User: How can a binder cover exposed hydrophobic side chains while also satisfying the charged groups around them? That is the problem at this site on a glutaredoxin family protein from Alkalicoccobacillus.

Target: MLITFYSKENCSLCEKGLQIIDQLKETYSFDCKIVDIYKDDELLEKYMIRIPVVLVEDKVADEGILTYDKISHVIKSLQK

Starting minibinder, 92 residues: SPELDRMMVEYVLSVAEGKLPDVLERMGVEIGELSEEALEREMRRVIRFMVSMLGGRGVSSMEQLKAVLKTPEMQQLIPRLLQMIINRVLNQ

Predicted structure:
Amino acid sequence: MLITFYSKENCSLCEKGLQIIDQLKETYSFDCKIVDIYKDDELLEKYMIRIPVVLVEDKVADEGILTYDKISHVIKSLQK
Amino acid sequence: SPELDRMMVEYVLSVAEGKLPDVLERMGVEIGELSEEALEREMRRVIRFMVSMLGGRGVSSMEQLKAVLKTPEMQQLIPRLLQMIINRVLNQ
């Protein structure tokens, strides 16, 4: 299972979101890819104001002010 | 409202146009290398999208827009969006 975390540098919501990702790793097994949208024009246009954005596989699980429960719900729905 | 959205787009466009010379200088791009029509069209397209997203985040007045544009996040974002737009216009 791949979780993608769209982020940028100097982002306090992103720092808080990464703490939630660390908490999720205590319960779920997944790989996490952290992506700086400021380094990619297409990602920047897509996510510029929405960050942080968490994808579980290709599904948006949560964005902005992240919550453990929203991301956990999507992980469970995809684990079978 | 459509009228408020147009006002917001025009305001952000004026702010972006004010930053454009510094961004061009940093990129080493002369304004004469760009189609002015393509640049304005692409700037308006991206800015409409940004204003739409800000509206979804609760920005619903010119006063709120002006306040948000002064934040460090937006001060970093606008020059970066201009760089993206210039690259797209150069590649047309």
């Amino acid at each position: 299972m791949l979780i993608t975390f769209y982020s940028k540098e100097n982002c306090s919501l992103c720092e808080k979101g990464l703490q939630i990702i660390d908490q999720l790793k205590e319960t779920y097994s997944f790989d996490c890819k952290i992506v700086d949208i400021y380094k990619d024009d297409e990602l920047l246009e897509k996510y510029m104001i929405r960050i942080p954005v968490v994808l579980v596989e290709d599904k948006v699980a949560d964005e902005g002010i992240l919550t453990y429960d929203k991301i956990s719900h999507v992980i469970k729905s995809l684990q079978k | 409202s459509p009228e408020l959205d147009r006002m917001m787009v025009e305001y952000v466009l004026s702010v972006a146009e004010g930053k454009l010379p510094d961004v061009l200088e940093r990129m080493g791009v002369e304004i004469g290398e760009l189609s002015e029509e393509a640049l304005e069209r692409e700037m308006r397209r991206v800015i409409r999208f940004m204003v739409s997203m800000l509206g979804g985040r609760g920005v619903s007045s010119m006063e709120q827009l002006k306040a948000v544009l002064k934040t460090p996040e937006m001060q970093q974002l606008i020059p970066r969006l201009l760089q993206m737009i210039i690259n797209r216009v150069l590649n047309q």

Reply: The starting design uses two helices. From helix 2, Phe49, Met50, Met53 and Leu54 cover the patch around target Met48 and Ile49, joined by Leu77 and Leu81 from helix 4. Binder Arg80 pairs with target Asp41, and binder Arg45 and Arg88 with target Glu45. All structures and outcomes here are computed, not measured. Each trial modifies the reference, the best design so far, which is initially this one.

User: Is the R45V, M84H variant a weaker or stronger partner for the target?

Reply: Far weaker, the predictions say. In the reference, Arg45 forms a salt bridge with target Glu45, and Met84 lies against target Asp41 and Glu45. The variant has no reliable pose, so lost charge pairing and a poorly fitting histidine are only possible causes.

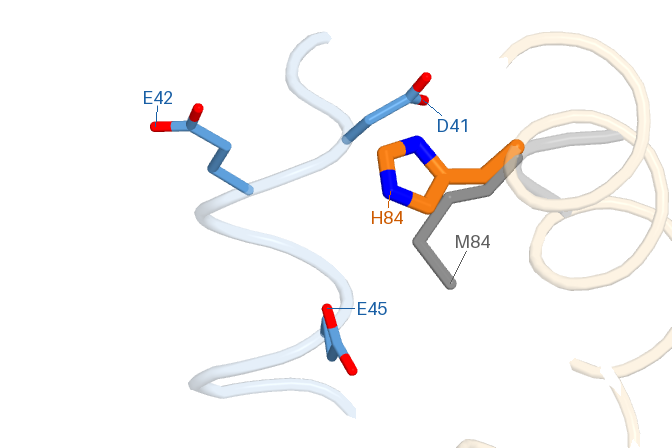
M84H overlaid on the reference pose near target Asp41, Glu42 and Glu45, with the old side chain gray, the new orange and target residues blue. Here and below, any dashes link polar atoms that lie close in one sampled model; only those that persist from model to model count as bonds in the text.

User: Where does R57Q with L81M land relative to the reference?

Reply: Far below it, with no dependable pose predicted. Arg57, on helix 2, only grazes target Ile49 and Arg50 beforehand, while Leu81 sits against target Leu44 and Met48. Flexible methionine may fill that space less well, but either substitution could be responsible.

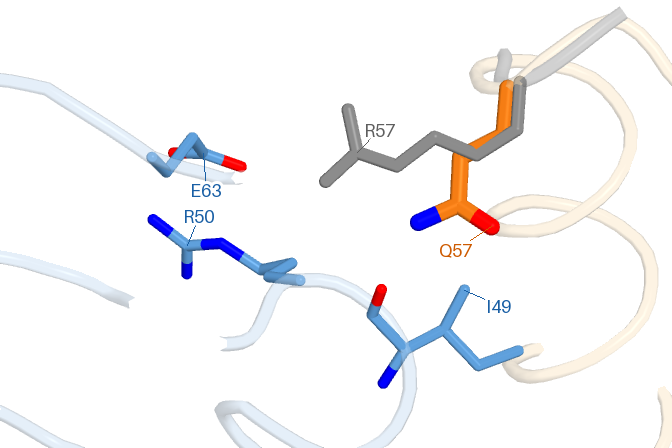
R57Q overlaid on the reference pose near target Ile49, Arg50 and Glu63.

User: Before I order R80N with L81K, does the pair hurt binding?

Reply: Yes, predicted binding suffers greatly. Besides its salt bridge, Arg80 hydrogen-bonds to the backbone of target Tyr38 and rests against Tyr38 and Leu44. The variant cannot be placed reliably; asparagine is probably too short for those contacts, and lysine brings charge to a hydrophobic spot.

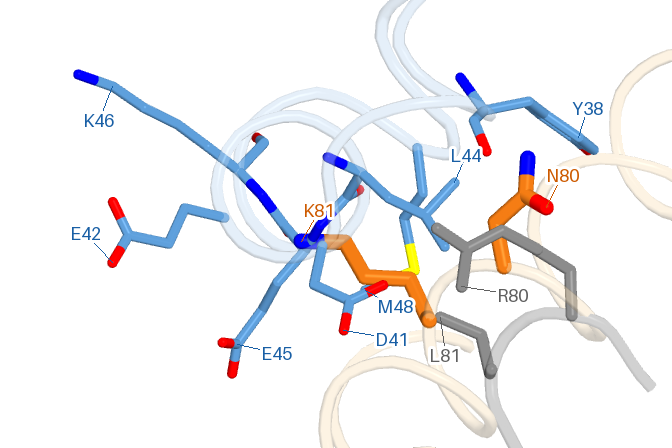
R80N and L81K overlaid on the reference pose near target Tyr38, Asp41, Leu44 and Met48.

User: What does F49V with R80A do to affinity?

Reply: It reduces predicted affinity, and the pose shifts. Ala80 gives up the arginine's contacts and merely brushes target Lys8, while Val49 meets target Asp41 and Leu44 as well as Glu45 and Met48. Binder Arg45 switches from target Glu45 to Asp41, and helix 2 loses some packing on target Ile49 and Arg50. New hydrogen bonds to target Tyr38 apparently do not compensate.

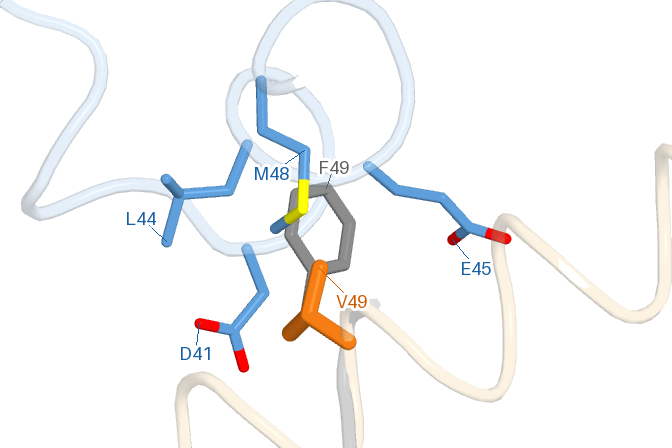
F49V near target Asp41, Leu44, Glu45 and Met48, with the old binder overlaid on the new pose.

User: Choose one label for F49Y with E73F: beneficial, detrimental, or neutral.

Reply: Strongly detrimental, as modelled. Phe49 lies against target Glu45 and Met48, and Glu73, on helix 4, skims target Tyr38. One gains a hydroxyl and the other trades charge for an aromatic ring, but without a trustworthy pose the cause stays open.

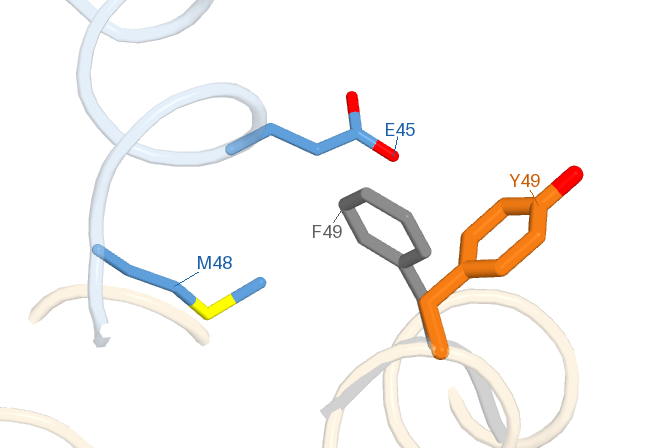
F49Y overlaid on the reference pose near target Glu45 and Met48.

User: Characterise the binding outcome of M53Q with E73D.

Reply: Improved binding is predicted, and this variant becomes the reference. Gln53 keeps methionine's packing on target Ile49 and Arg50 but leaves Met48. Asp73 forms a salt bridge with target Lys8, where the longer glutamate hardly engaged the target. Either substitution could supply the gain.

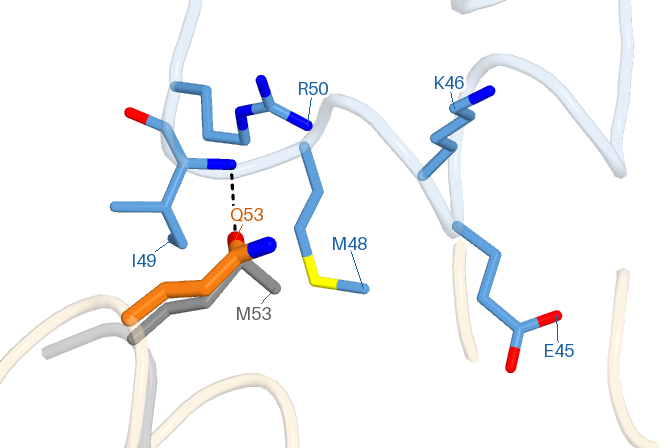
M53Q near target Lys46, Met48, Ile49 and Arg50.

User: Is the M50F, R88K variant a weaker or stronger partner?

Reply: Apparently neither, by prediction, so the reference stays. Phe50 covers target Met48 and Ile49 as methionine does, and Lys88 preserves the salt bridge to target Glu45. Binder Asn87 adds a hydrogen bond to target Asp41, without evident net benefit.

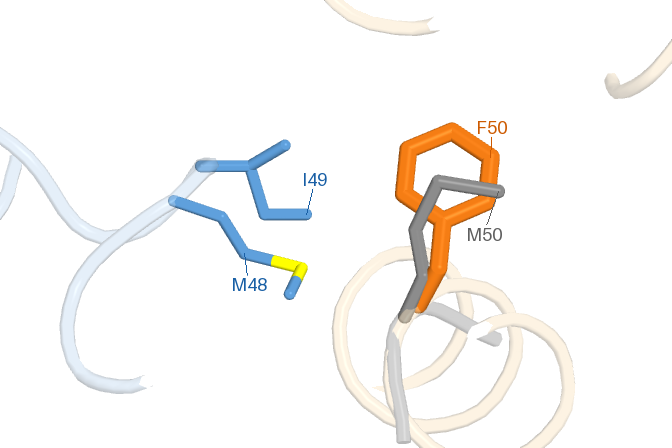
M50F against target Met48 and Ile49.

User: Where does F49I with D73N land?

Reply: Far above the reference in the predictions, so both substitutions are carried forward. Binder Ile49 contacts target Glu45 and Met48, whereas Phe49 in the outgoing reference reaches only Met48. Asn73 replaces the salt bridge to target Lys8 with a hydrogen bond. Binder Gln53 and Arg57 gain hydrogen bonds to the target backbone at Lys46 and Ile51 respectively, although binder Glu42 approaches the like-charged target Glu45. Helix 2 may seat better, but neither substitution is tested alone.

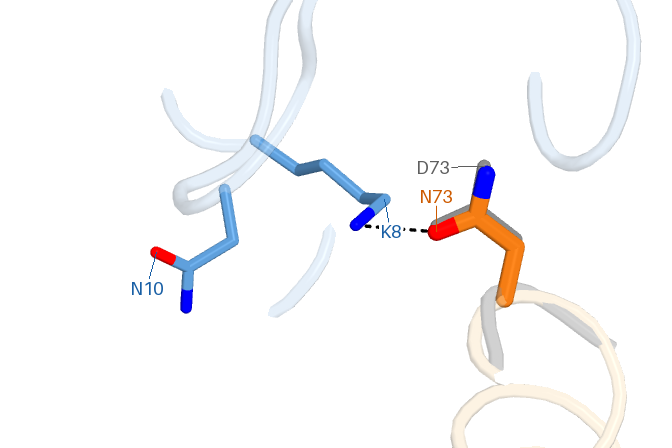
D73N near target Lys8 and Asn10.

User: Before Q76R with R88K goes on the order sheet, does it hurt binding?

Reply: Yes, computed binding suffers badly. Gln76, on helix 4, hydrogen-bonds to target Lys8 and leans on Tyr38. Arginine loses both contacts and puts positive charge beside that lysine. Lys88 still pairs with target Glu45, so repulsion at binder position 76 is a plausible, unproven explanation.

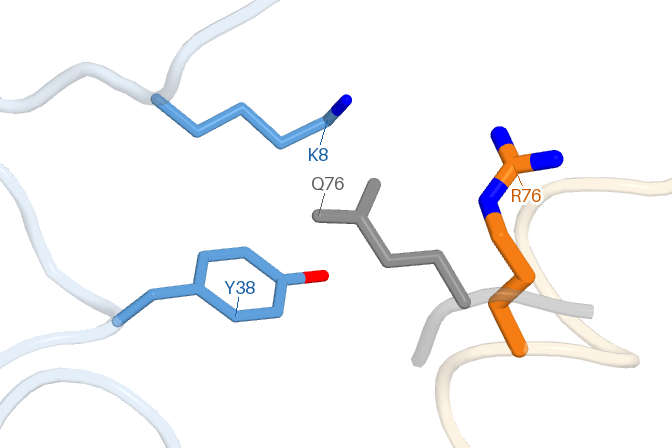
Q76R near target Lys8 and Tyr38.

User: What does Q53K with R88E do to affinity?

Reply: It sharply reduces expected affinity, leaving no credible pose. Gln53 hydrogen-bonds to the backbone of target Lys46 and Ile49, which lysine may not reproduce, since its side chain cannot accept a hydrogen bond. R88E also reverses the charge facing target Glu45.

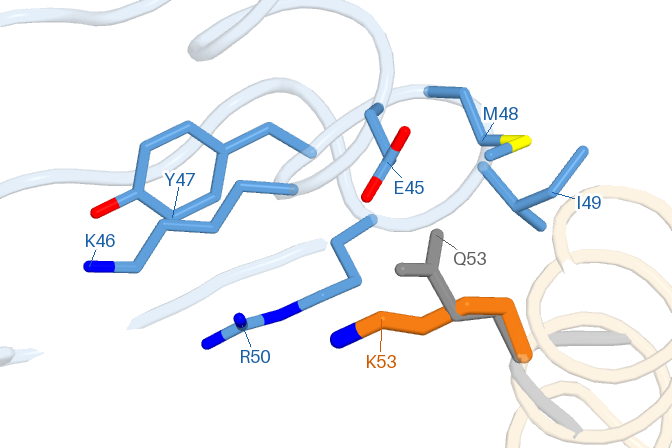
Q53K overlaid on the reference pose near target Lys46, Ile49 and Arg50.

User: Is R80K with R88Y beneficial, detrimental, or neutral?

Reply: Highly detrimental in the predictions, and the pose is uncertain. Lysine retains Arg80's charge but lacks the branched, flat group that can engage target Asp41 and the Tyr38 backbone together. Tyrosine cannot replace Arg88's salt bridge to target Glu45. Both may matter.

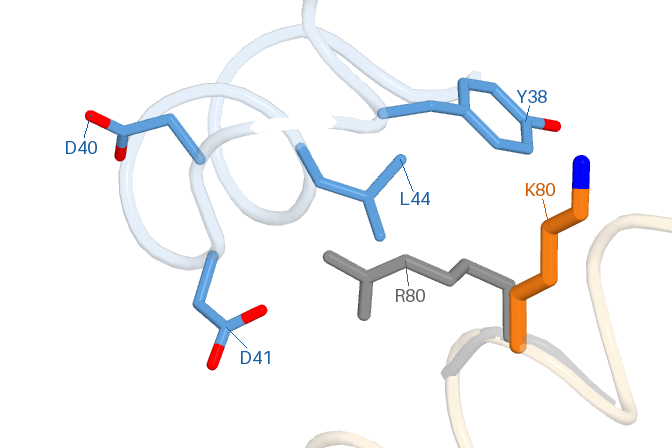
R80K overlaid on the reference pose near target Tyr38, Asp40, Asp41 and Leu44.

User: Characterise the outcome of L54Y with R80N.

Reply: Severely impaired binding is predicted. Tyr54 rests on target Ile49 as leucine does. Asn80 still touches target Tyr38 but loses the backbone hydrogen bond, the Leu44 contact and the Asp41 salt bridge. Those losses suggest a cause, though the bulkier tyrosine may contribute.

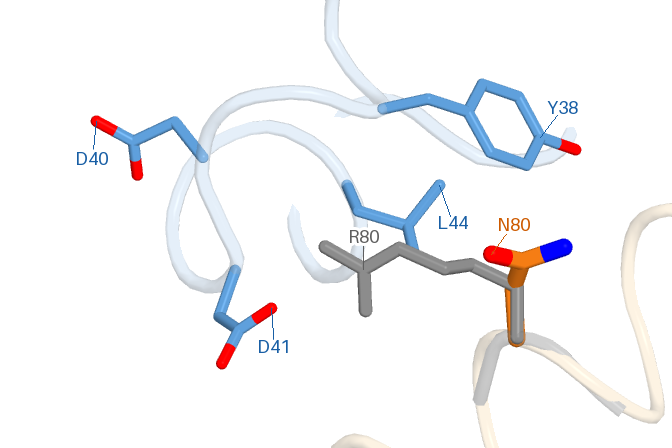
R80N near target Tyr38, Asp40, Asp41 and Leu44.

User: Is the L77G, R88P variant a weaker or stronger partner?

Reply: Much weaker, as computed, with no settled pose. Glycine removes the side chain lying against target Met48, and proline removes a salt bridge to target Glu45. Both residues also tend to destabilise helices, so helix 4 itself may suffer.

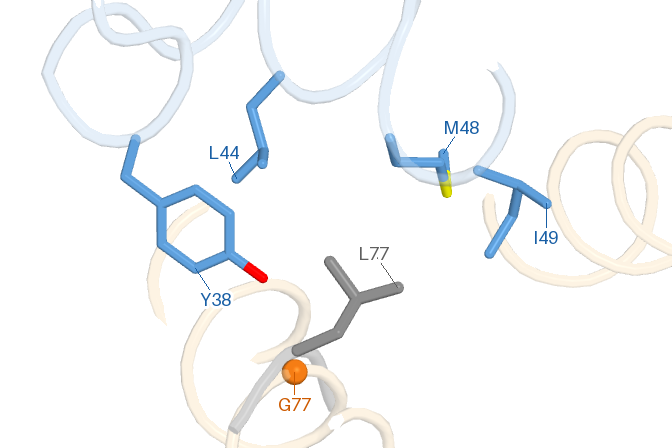
L77G overlaid on the reference pose near target Tyr38, Leu44, Met48 and Ile49.

User: Where does R45N with M84K land?

Reply: Far below the reference in predicted binding. Asparagine cannot keep Arg45's salt bridge to target Glu45. Lysine might seem suited to target Asp41 and Glu45, which Met84 lies against, but no reliable pose emerges to show any such pairing.

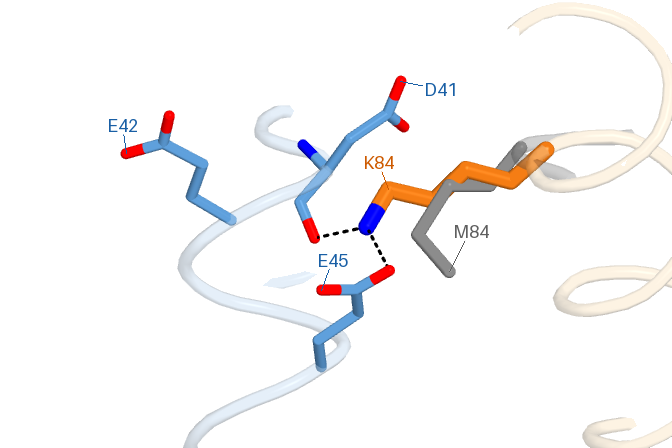
M84K near target Asp41, Glu42 and Glu45.

User: Before I order G56N with Q76K, does that hurt binding?

Reply: Yes, modelled binding suffers. Position 56, on helix 2, has no consistent target contact with either residue. Lys76 loses glutamine's contacts with target Lys8 and Tyr38 and only grazes Asn10. As with Q76R, positive charge near target Lys8 may be unwelcome.

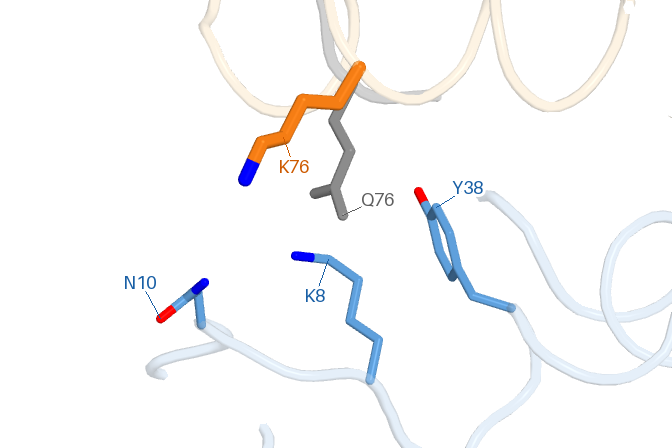
Q76K near target Lys8, Asn10 and Tyr38.

User: What does L13K with L77F do to affinity?

Reply: It lowers predicted affinity. Phe77 extends from target Met48 to Ile49, and binder Met84 and Asn87 gain contacts, but binder Ile49 comes away from target Glu45, and binder Met50 from target Met48. The ring may crowd its neighbours. Position 13, on helix 1, makes no lasting target contact, though lysine there could disturb the fold.

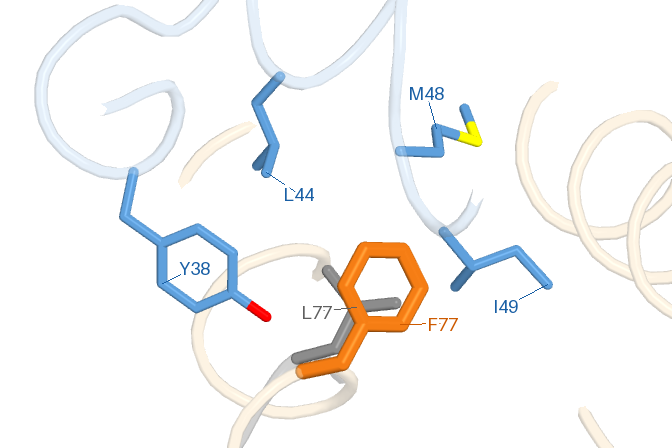
L77F near target Tyr38, Leu44, Met48 and Ile49.

User: Choose a label for I49T with Q76E: beneficial, detrimental, or neutral.

Reply: Neutral, by prediction, so the reference stands. Thr49 keeps contact with target Met48 but not Glu45. Glu76 stays against target Tyr38 and turns the hydrogen bond with Lys8 into a salt bridge, while binder Glu42 no longer sits close to target Glu45. Gains and losses may cancel.

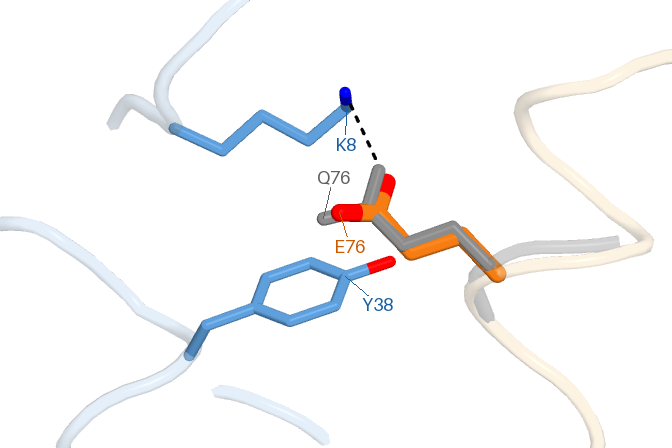
Q76E near target Lys8 and Tyr38.

User: Which design ranks highest overall?

Reply: The one carrying F49I, M53Q and E73N, the last by way of aspartate. It ranks far above the start, and its interface is predicted with confidence.

Final design: SPELDRMMVEYVLSVAEGKLPDVLERMGVEIGELSEEALEREMRRVIRIMVSQLGGRGVSSMEQLKAVLKTPNMQQLIPRLLQMIINRVLNQ

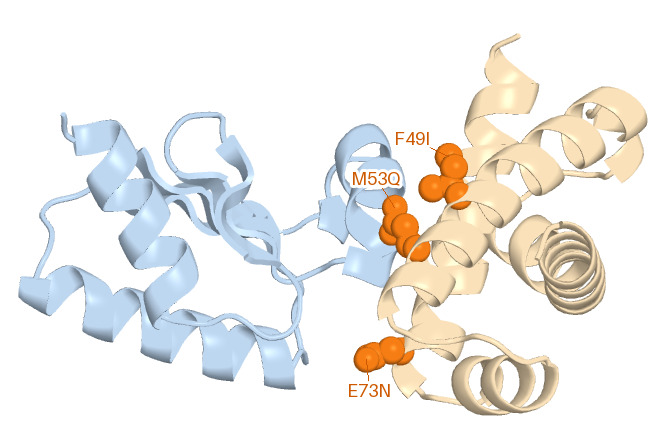
The final complex, with the target pale blue, the binder pale orange and side chains that differ from the start as orange spheres.

User: What does this target want from a binder?

Reply: The predictions favor hydrophobic cover for target Leu44, Met48 and Ile49, supplied by binder Ile49, Met50, Leu54, Met74, Leu77 and Leu81. Around that patch, they favor arginine at binder position 80 for target Asp41 and Tyr38, positive side chains at 45 and 88 for target Glu45, and methionine at 84. Binder Gln53 and Arg57 provide hydrogen bonds to the target backbone, while Asn73 and Gln76 offer amides to target Lys8, with glutamate apparently tolerated at 76.

Because the substitutions come in pairs, these individual preferences are inferences. On that footing, the predictions argue against positive charge at binder position 76, replacing Arg80, removing the positive charge at 45 or 88, putting lysine into the hydrophobic patch, and placing glycine or proline in helix 4.